Designing a minibinder against a Bacillaceae phage protein

The target is a phage protein from Bacillaceae, or possibly one domain of it, with this sequence: MAYLTIDGKDYAARCDFAFDRTANEKYAKEDKNGDKSGGTLSIYLSLLNDDAAYLSAFWDCALAYLKKGKPSVEQIEEALAKIINEDETGNAADELIKEAFKTLDSAGFFKGKIRQHWKMIEKMAQPKKVSPNETPEMEAKRLEEDEANKEMLEMMKEAYNEKTGSTTTK

The starting binder is a helical miniprotein of 77 residues: SEEEIDKANTKYYKGVLKKMKEFLKKHPDDEDLKFYVGLVYIYIDMFKRTKDRRKKTVILYQLEWLKGLYERARASY

Predicted structure:
């Protein structure tokens, strides 16, 4: 479970209904019709992409279950900045991102949506079917695309493994 | 320049998103298609905010994959 200390108090992250509602209200993209998309998944994917600006978004949503006494976004940003700036190792931002990502990745409330995302990516990386009348030029293009898709899947899985603590032994 | 290339890529995938949204209106109960549209929104936004060139390239691959999913889904109708 992830914790953030703000003004001497420890706050526990909670990744469920209040998280999802706040993510959709504050961090989803809105189209011309007022439809919003990309709330919780936007935060998840942005953390996977090492976007430190989304640390504050994560905590703003993760603390939304607090009806009273919820720290403001500004208080959250100041607390995060203090941790990052005071850390002599230089690793604090990365560790905060890893902890936030793991907390969201393991949340039961979001497992279905997260699993659907990864299932889609795995499916897209599968080799394409060979056409009955494939030419040598078509074969070369298909093989190039299949290799690129495989490489992209490997890069995404490495980012995921880095965040969750999984490693390739070398 | 890299800024001109980034603007061209953003414009291109915003065009893809527009086509996907128009197709979704014809098939509003397609939950998979709705999910793909949401991801394209997310990845375009991430592309615009990301400064690291290698990460930008990965996002472009993700966008091209989602375009491929859309094209395959459209062809199956």

The site on the target is mostly helical. L41, L45, I121 and several methionines (M120, M124, M152, M155 and M156) form a nonpolar surface, accompanied by polar S46, N49 and N149 and by the charged loop residues K29, D31, D50 and D51. The binder meets it mainly with its second and third helices.

All structures and outcomes here are computed rather than measured, with each effect reflecting how a modelled interface is rated. Each step makes one or more substitutions in the incumbent, the best design up to that point, and is compared with it.

What happens when the binder's second helix receives M46G?

Prediction: Predicted affinity decreases sharply. Binder M46 lies against target L45, S46 and N49, and with glycine the binder cannot be placed reliably on the target. Glycine removes the side chain and tends to loosen helices, and either effect could be responsible.

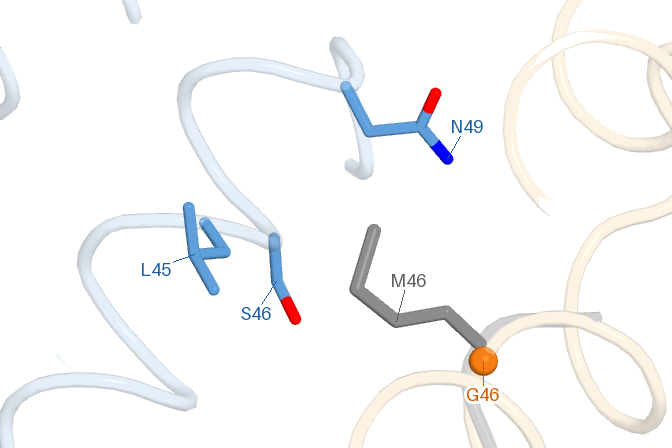
M46G laid onto the earlier pose, with the old side chain gray, the new residue orange, and target L45, S46 and N49 blue. These views use one predicted model apiece and draw its polar contacts as dashes; the description keeps to bonds found in a majority of the models.

What does M46I do at the same position?

Prediction: Predicted affinity is essentially unchanged, so the starting design remains the incumbent. Isoleucine keeps the contacts with target L45 and N49, though not S46, suggesting that another sizeable nonpolar side chain can stand in for methionine.

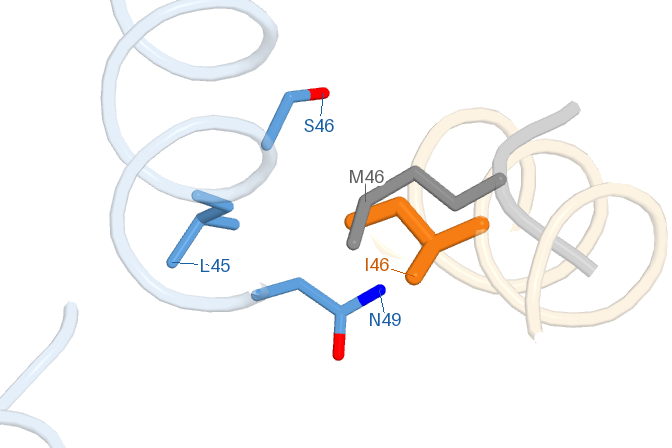
M46I beside target L45, S46 and N49.

And M46K?

Prediction: There is a large decrease in predicted affinity, and no dependable binding arrangement emerges. Lysine is long like methionine, but its charge is probably costly to bury against target L45.

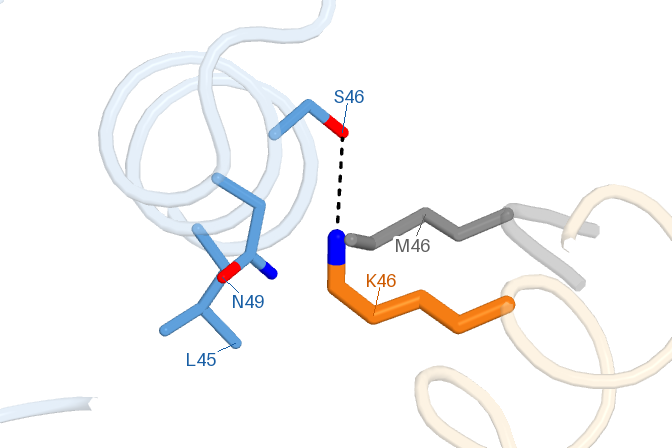
M46K laid onto the earlier pose, near target L45, S46 and N49.

How does the pair I42Y/L69F fare?

Prediction: Predicted affinity decreases steeply. Binder I42, in the second helix, rests on target G38, L41 and S42, while L69, in the third, meets target M120 and M124. With both made aromatic, the binder's placement becomes uncertain. Crowding is plausible, but neither substitution can be singled out.

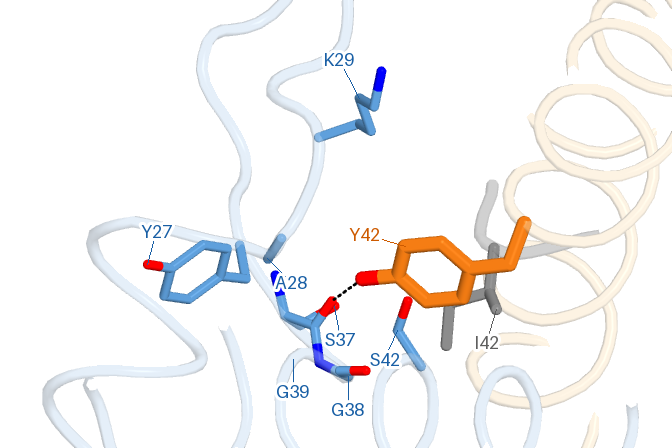
I42Y among target residues including K29, S37, G38 and S42.

What follows from T50L, in the loop after the binder's second helix?

Prediction: Predicted affinity increases greatly, and T50L is carried forward. Threonine donates or accepts a hydrogen bond with target N49, whereas leucine lies against target D51. Elsewhere, binder Y61 eases away from target M152, and binder R72 approaches the similarly charged target K128. These changes do not readily explain the gain, although the larger side chain may seat the loop differently.

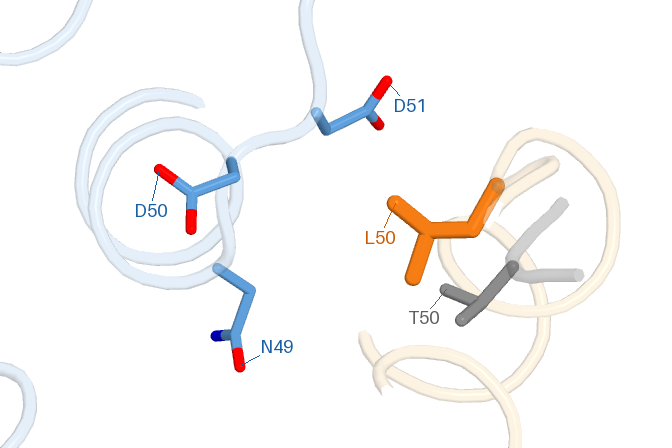
T50L with target N49, D50 and D51.

What is the effect of F35M/M46A, both in the second helix?

Prediction: The pair greatly decreases predicted affinity. In the incumbent, binder F35 nestles among target H117, M120, I121 and M124, and binder M46 touches target L45, S46, N49 and D51. The variant has no reliable docked position, perhaps because both patches lose nonpolar bulk, but their shares cannot be separated here.

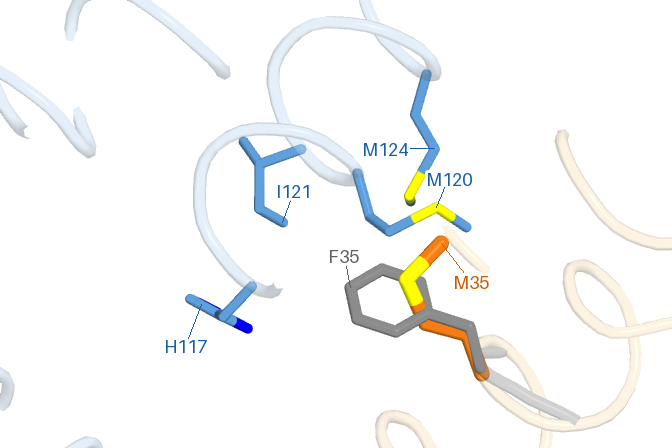
F35M from the paired variant, laid onto the earlier pose with target H117, M120, I121 and M124.

What about D32E/W65F?

Prediction: Predicted affinity decreases markedly. Binder D32, in the second helix, forms a salt bridge with target K123, while glutamate only grazes target M124. Binder W65, in the third helix, spans target I121, M124, M152 and M156 and hydrogen-bonds to N149; phenylalanine just leans on N149 and M152. Binder K21 also loses its salt bridge to target D31, and binder I42 leaves target L41 and L45. Either substitution could contribute.

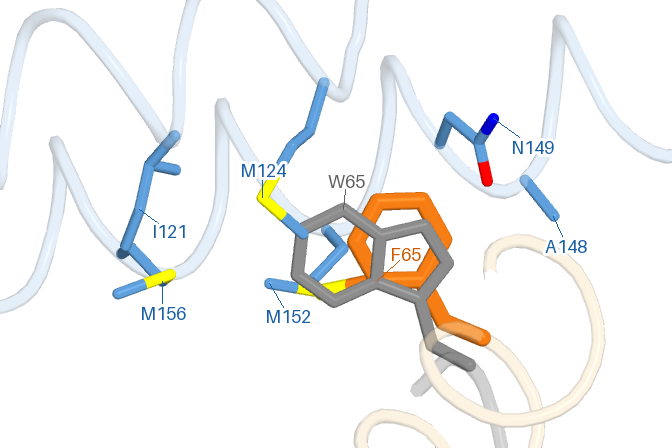
W65F with target I121, M124, N149, M152 and M156.

How does the design respond to Y43V in the second helix?

Prediction: A large decrease in predicted affinity follows. Binder Y43 only brushes target L45 and M156, valine makes no lasting contact, and binder Q62 loses hold of target M156. Such light contacts hardly explain the size of the effect. The ring may help support the binder's own helices.

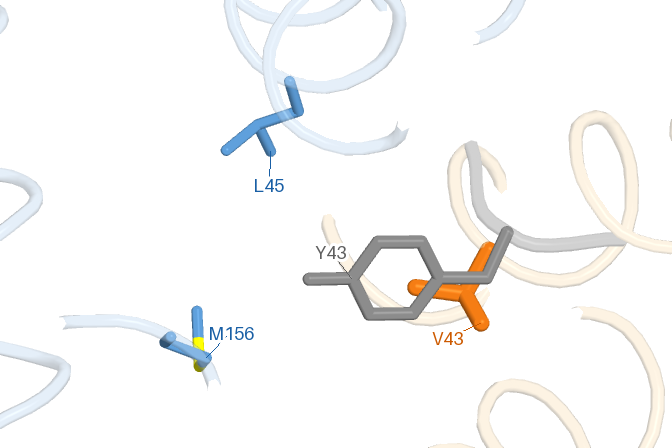
Y43V near target L45 and M156.

What comes of I42L/D45F, also in the second helix?

Prediction: Predicted affinity decreases sharply. Binder I42 sits on target L41, S42 and L45, and binder D45 forms a salt bridge with target K29, but neither replacement stays in touch with the target. The binder shifts, losing among other contacts the hydrogen bond from its R49 to target S46. The cause could be altered branching, the lost charge pair, or both.

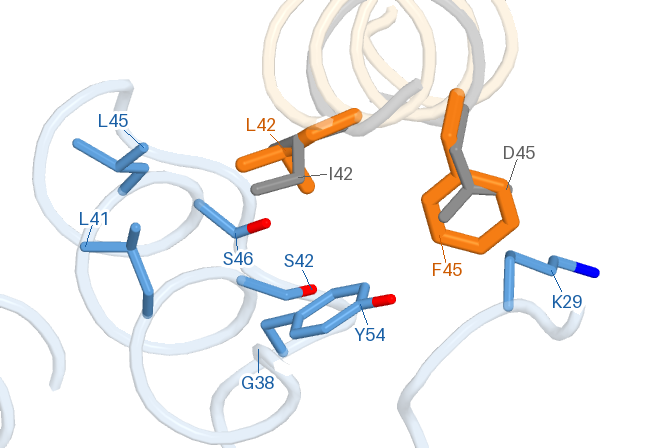
I42L/D45F with target residues including K29, L41, S42 and L45.

What does D45T/L50V do?

Prediction: It strongly decreases predicted affinity and leaves the binding arrangement unresolved. Threonine cannot reproduce the salt bridge from binder D45 to target K29, and valine has less reach than binder L50, which touches target D51. Which change matters more is unknown.

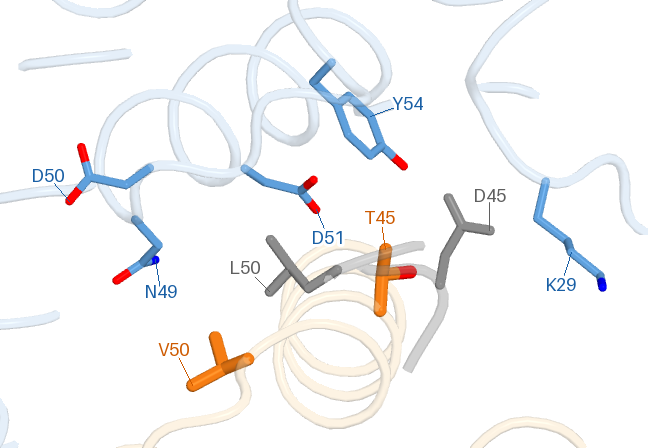
D45T/L50V with target K29, N49, D50, D51 and Y54.

What happens with W65F alone?

Prediction: Predicted affinity again decreases greatly, so this substitution is damaging without D32E. Of tryptophan's partners on the target, phenylalanine retains only M124, and the hydrogen bond to N149 disappears. The binder moves, bringing its F35 toward target L41 and Q116 and breaking the salt bridges to target D31 and K123. Tryptophan's broad ring and NH group appear well suited to a methionine-rich surface with an asparagine alongside.

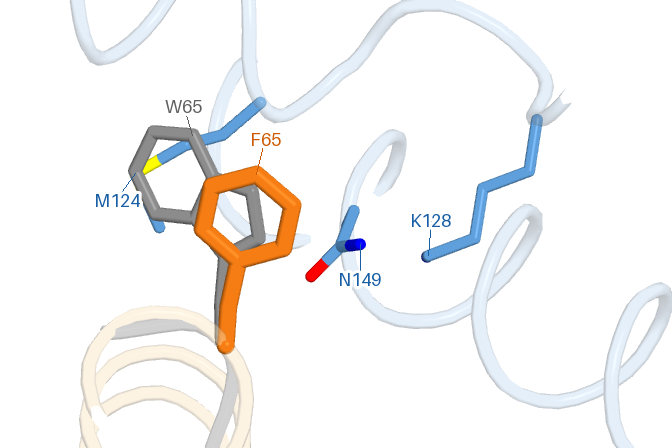
W65F with the old binder laid onto the new pose, near target M124, K128 and N149.

And F35M on its own?

Prediction: The decrease in predicted affinity is large, and the binder finds no trustworthy position even with its M46 intact. A flexible methionine apparently cannot replace the flat, rigid ring among target H117, M120, I121 and M124. This could account for the result of F35M/M46A, leaving the effect of M46A itself unknown.

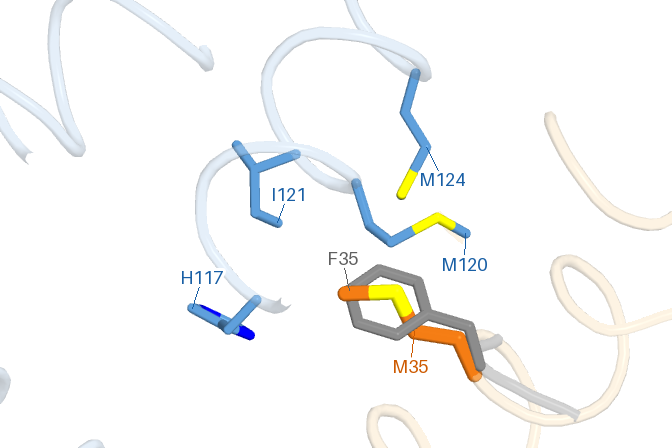
F35M laid onto the earlier pose, with target H117, M120, I121 and M124.

Where does Q62L, in the third helix, lead?

Prediction: Predicted affinity decreases. Glutamine touches target M156, whereas leucine meets target M124 and M152 in a shifted complex. Binder L39 gains target H117 and M120, but binder F35 slips off target I121 and M124, and the salt bridge to target K123 breaks. The new nonpolar contacts seem not to repay the displacement.

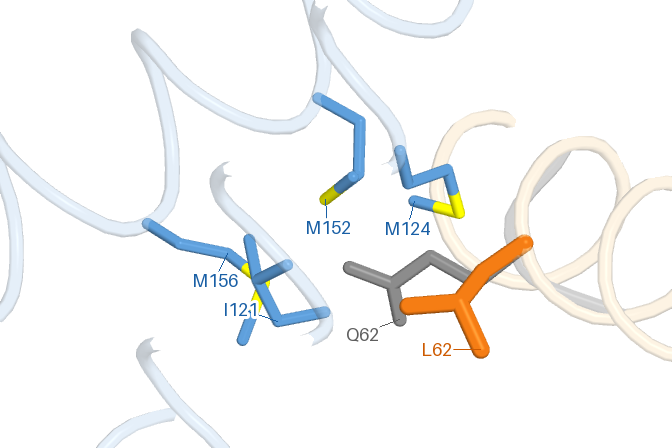
Q62L with the old binder laid onto the new pose, near target I121, M124, M152 and M156.

How does Y61M/L69I, in the same helix, turn out?

Prediction: Predicted affinity increases, and both substitutions join T50L in the incumbent. Binder Y61 skims target M152, and methionine skims both M152 and M155. At binder position 69, isoleucine rests on target M124 just as leucine does. The contacts change too little to explain the gain, and neither substitution can take sole credit.

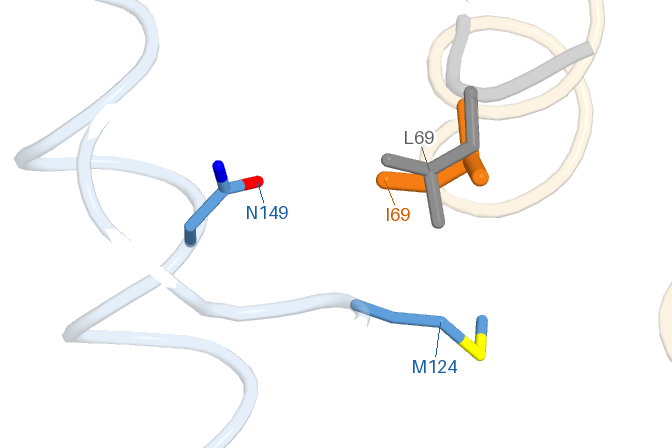
L69I beside target M124 and N149.

What does M46I do in this incumbent?

Prediction: This time it increases predicted affinity and is kept. Isoleucine holds target L45 and S46 while giving up methionine's contacts with N49 and D51. Binder Y43 settles onto target L45, although the salt bridge from binder D45 to target K29 is lost. Since M46I is neutral in the starting design, its benefit seems to depend on the intervening substitutions, perhaps through a closer fit around target L45.

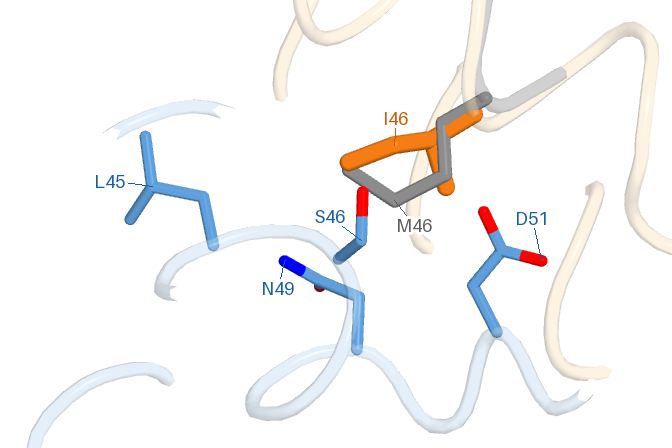
M46I with target L45, S46, N49 and D51.

What is the result of V58F in the third helix?

Prediction: Predicted affinity holds about level, and the incumbent keeps valine. Phenylalanine extends the contact from target M155 to M156 as well, but binder Q62 loses its own contact with M156. The gain and loss may cancel.

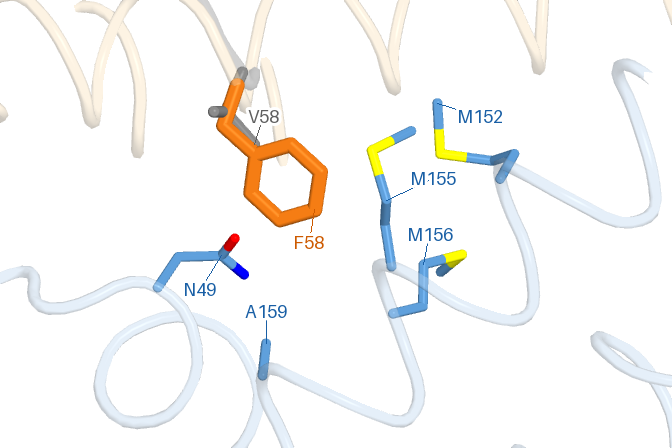
V58F among target residues including M152, M155 and M156.

What about K25E, in the binder's first helix?

Prediction: There is no appreciable change in predicted affinity, and the substitution is not kept. Lysine has no consistent partner on the target, and glutamate only just reaches target K32, while binder I42 loses contact with target L41. The position is probably too peripheral for its charge to matter much.

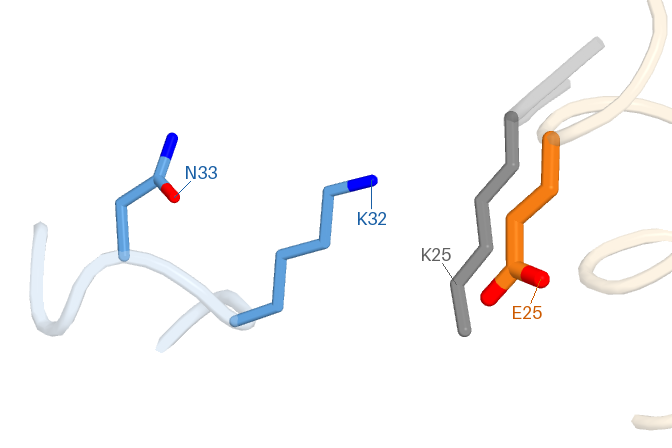
K25E near target K32 and N33.

How does D32P affect the design?

Prediction: It leaves predicted affinity about the same, so the incumbent stands. Binder D32 touches target M120 and pairs with K123, whereas proline makes only faint contact with M120. That salt bridge therefore appears dispensable in this design.

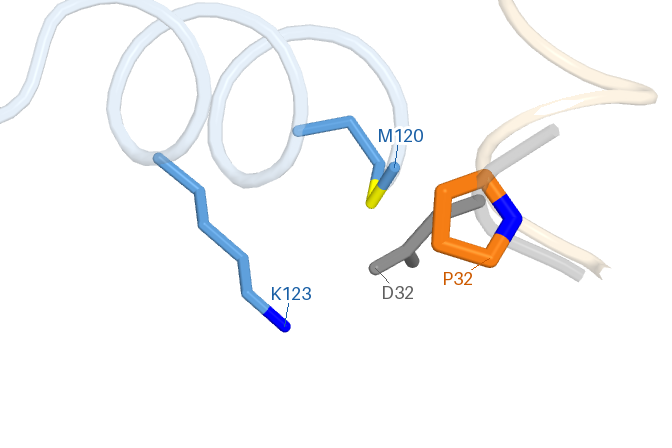
D32P beside target M120 and K123.

The best design overall carries M46I/T50L/Y61M/L69I. Its interface is modelled with confidence, and its predicted affinity is far above that of the start. Its sequence is: SEEEIDKANTKYYKGVLKKMKEFLKKHPDDEDLKFYVGLVYIYIDIFKRLKDRRKKTVILMQLEWLKGIYERARASY

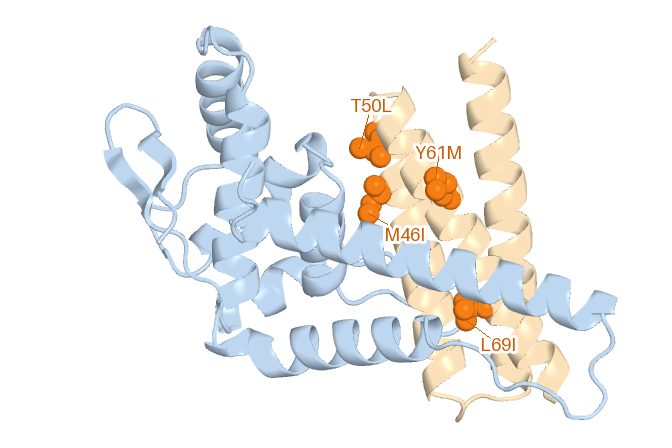
The whole final complex, with the target pale blue, the binder pale orange, and side chains that differ from the start as orange spheres.

What, then, does this target want from a binder?

The predictions favor large aromatic anchors against the target's methionine-rich surface. Binder F35 fits among target H117, M120, I121 and M124, while binder W65 covers target M124, A125, M152 and M156 and hydrogen-bonds to N149. They also favor tyrosine over valine at binder position 43, despite its modest contacts, and glutamine over leucine at 62, where the final design hydrogen-bonds to target N49.

Around target L45, the favored side chains are nonpolar and fairly bulky: methionine or isoleucine at binder position 46, with isoleucine ahead in the later design. Binder I42 also lies on this patch, though its replacements are tested only in pairs. Leucine at binder position 50 gives the largest predicted gain, and binder M61 and I69 are favored as a pair.

The predictions argue against glycine or lysine at binder position 46, against F35M, W65F and Y43V, and against adding nonpolar contacts at the price of moving the anchors. Individual salt bridges appear less important, since those to target K29 and K123 can each be lost without a decrease in predicted affinity.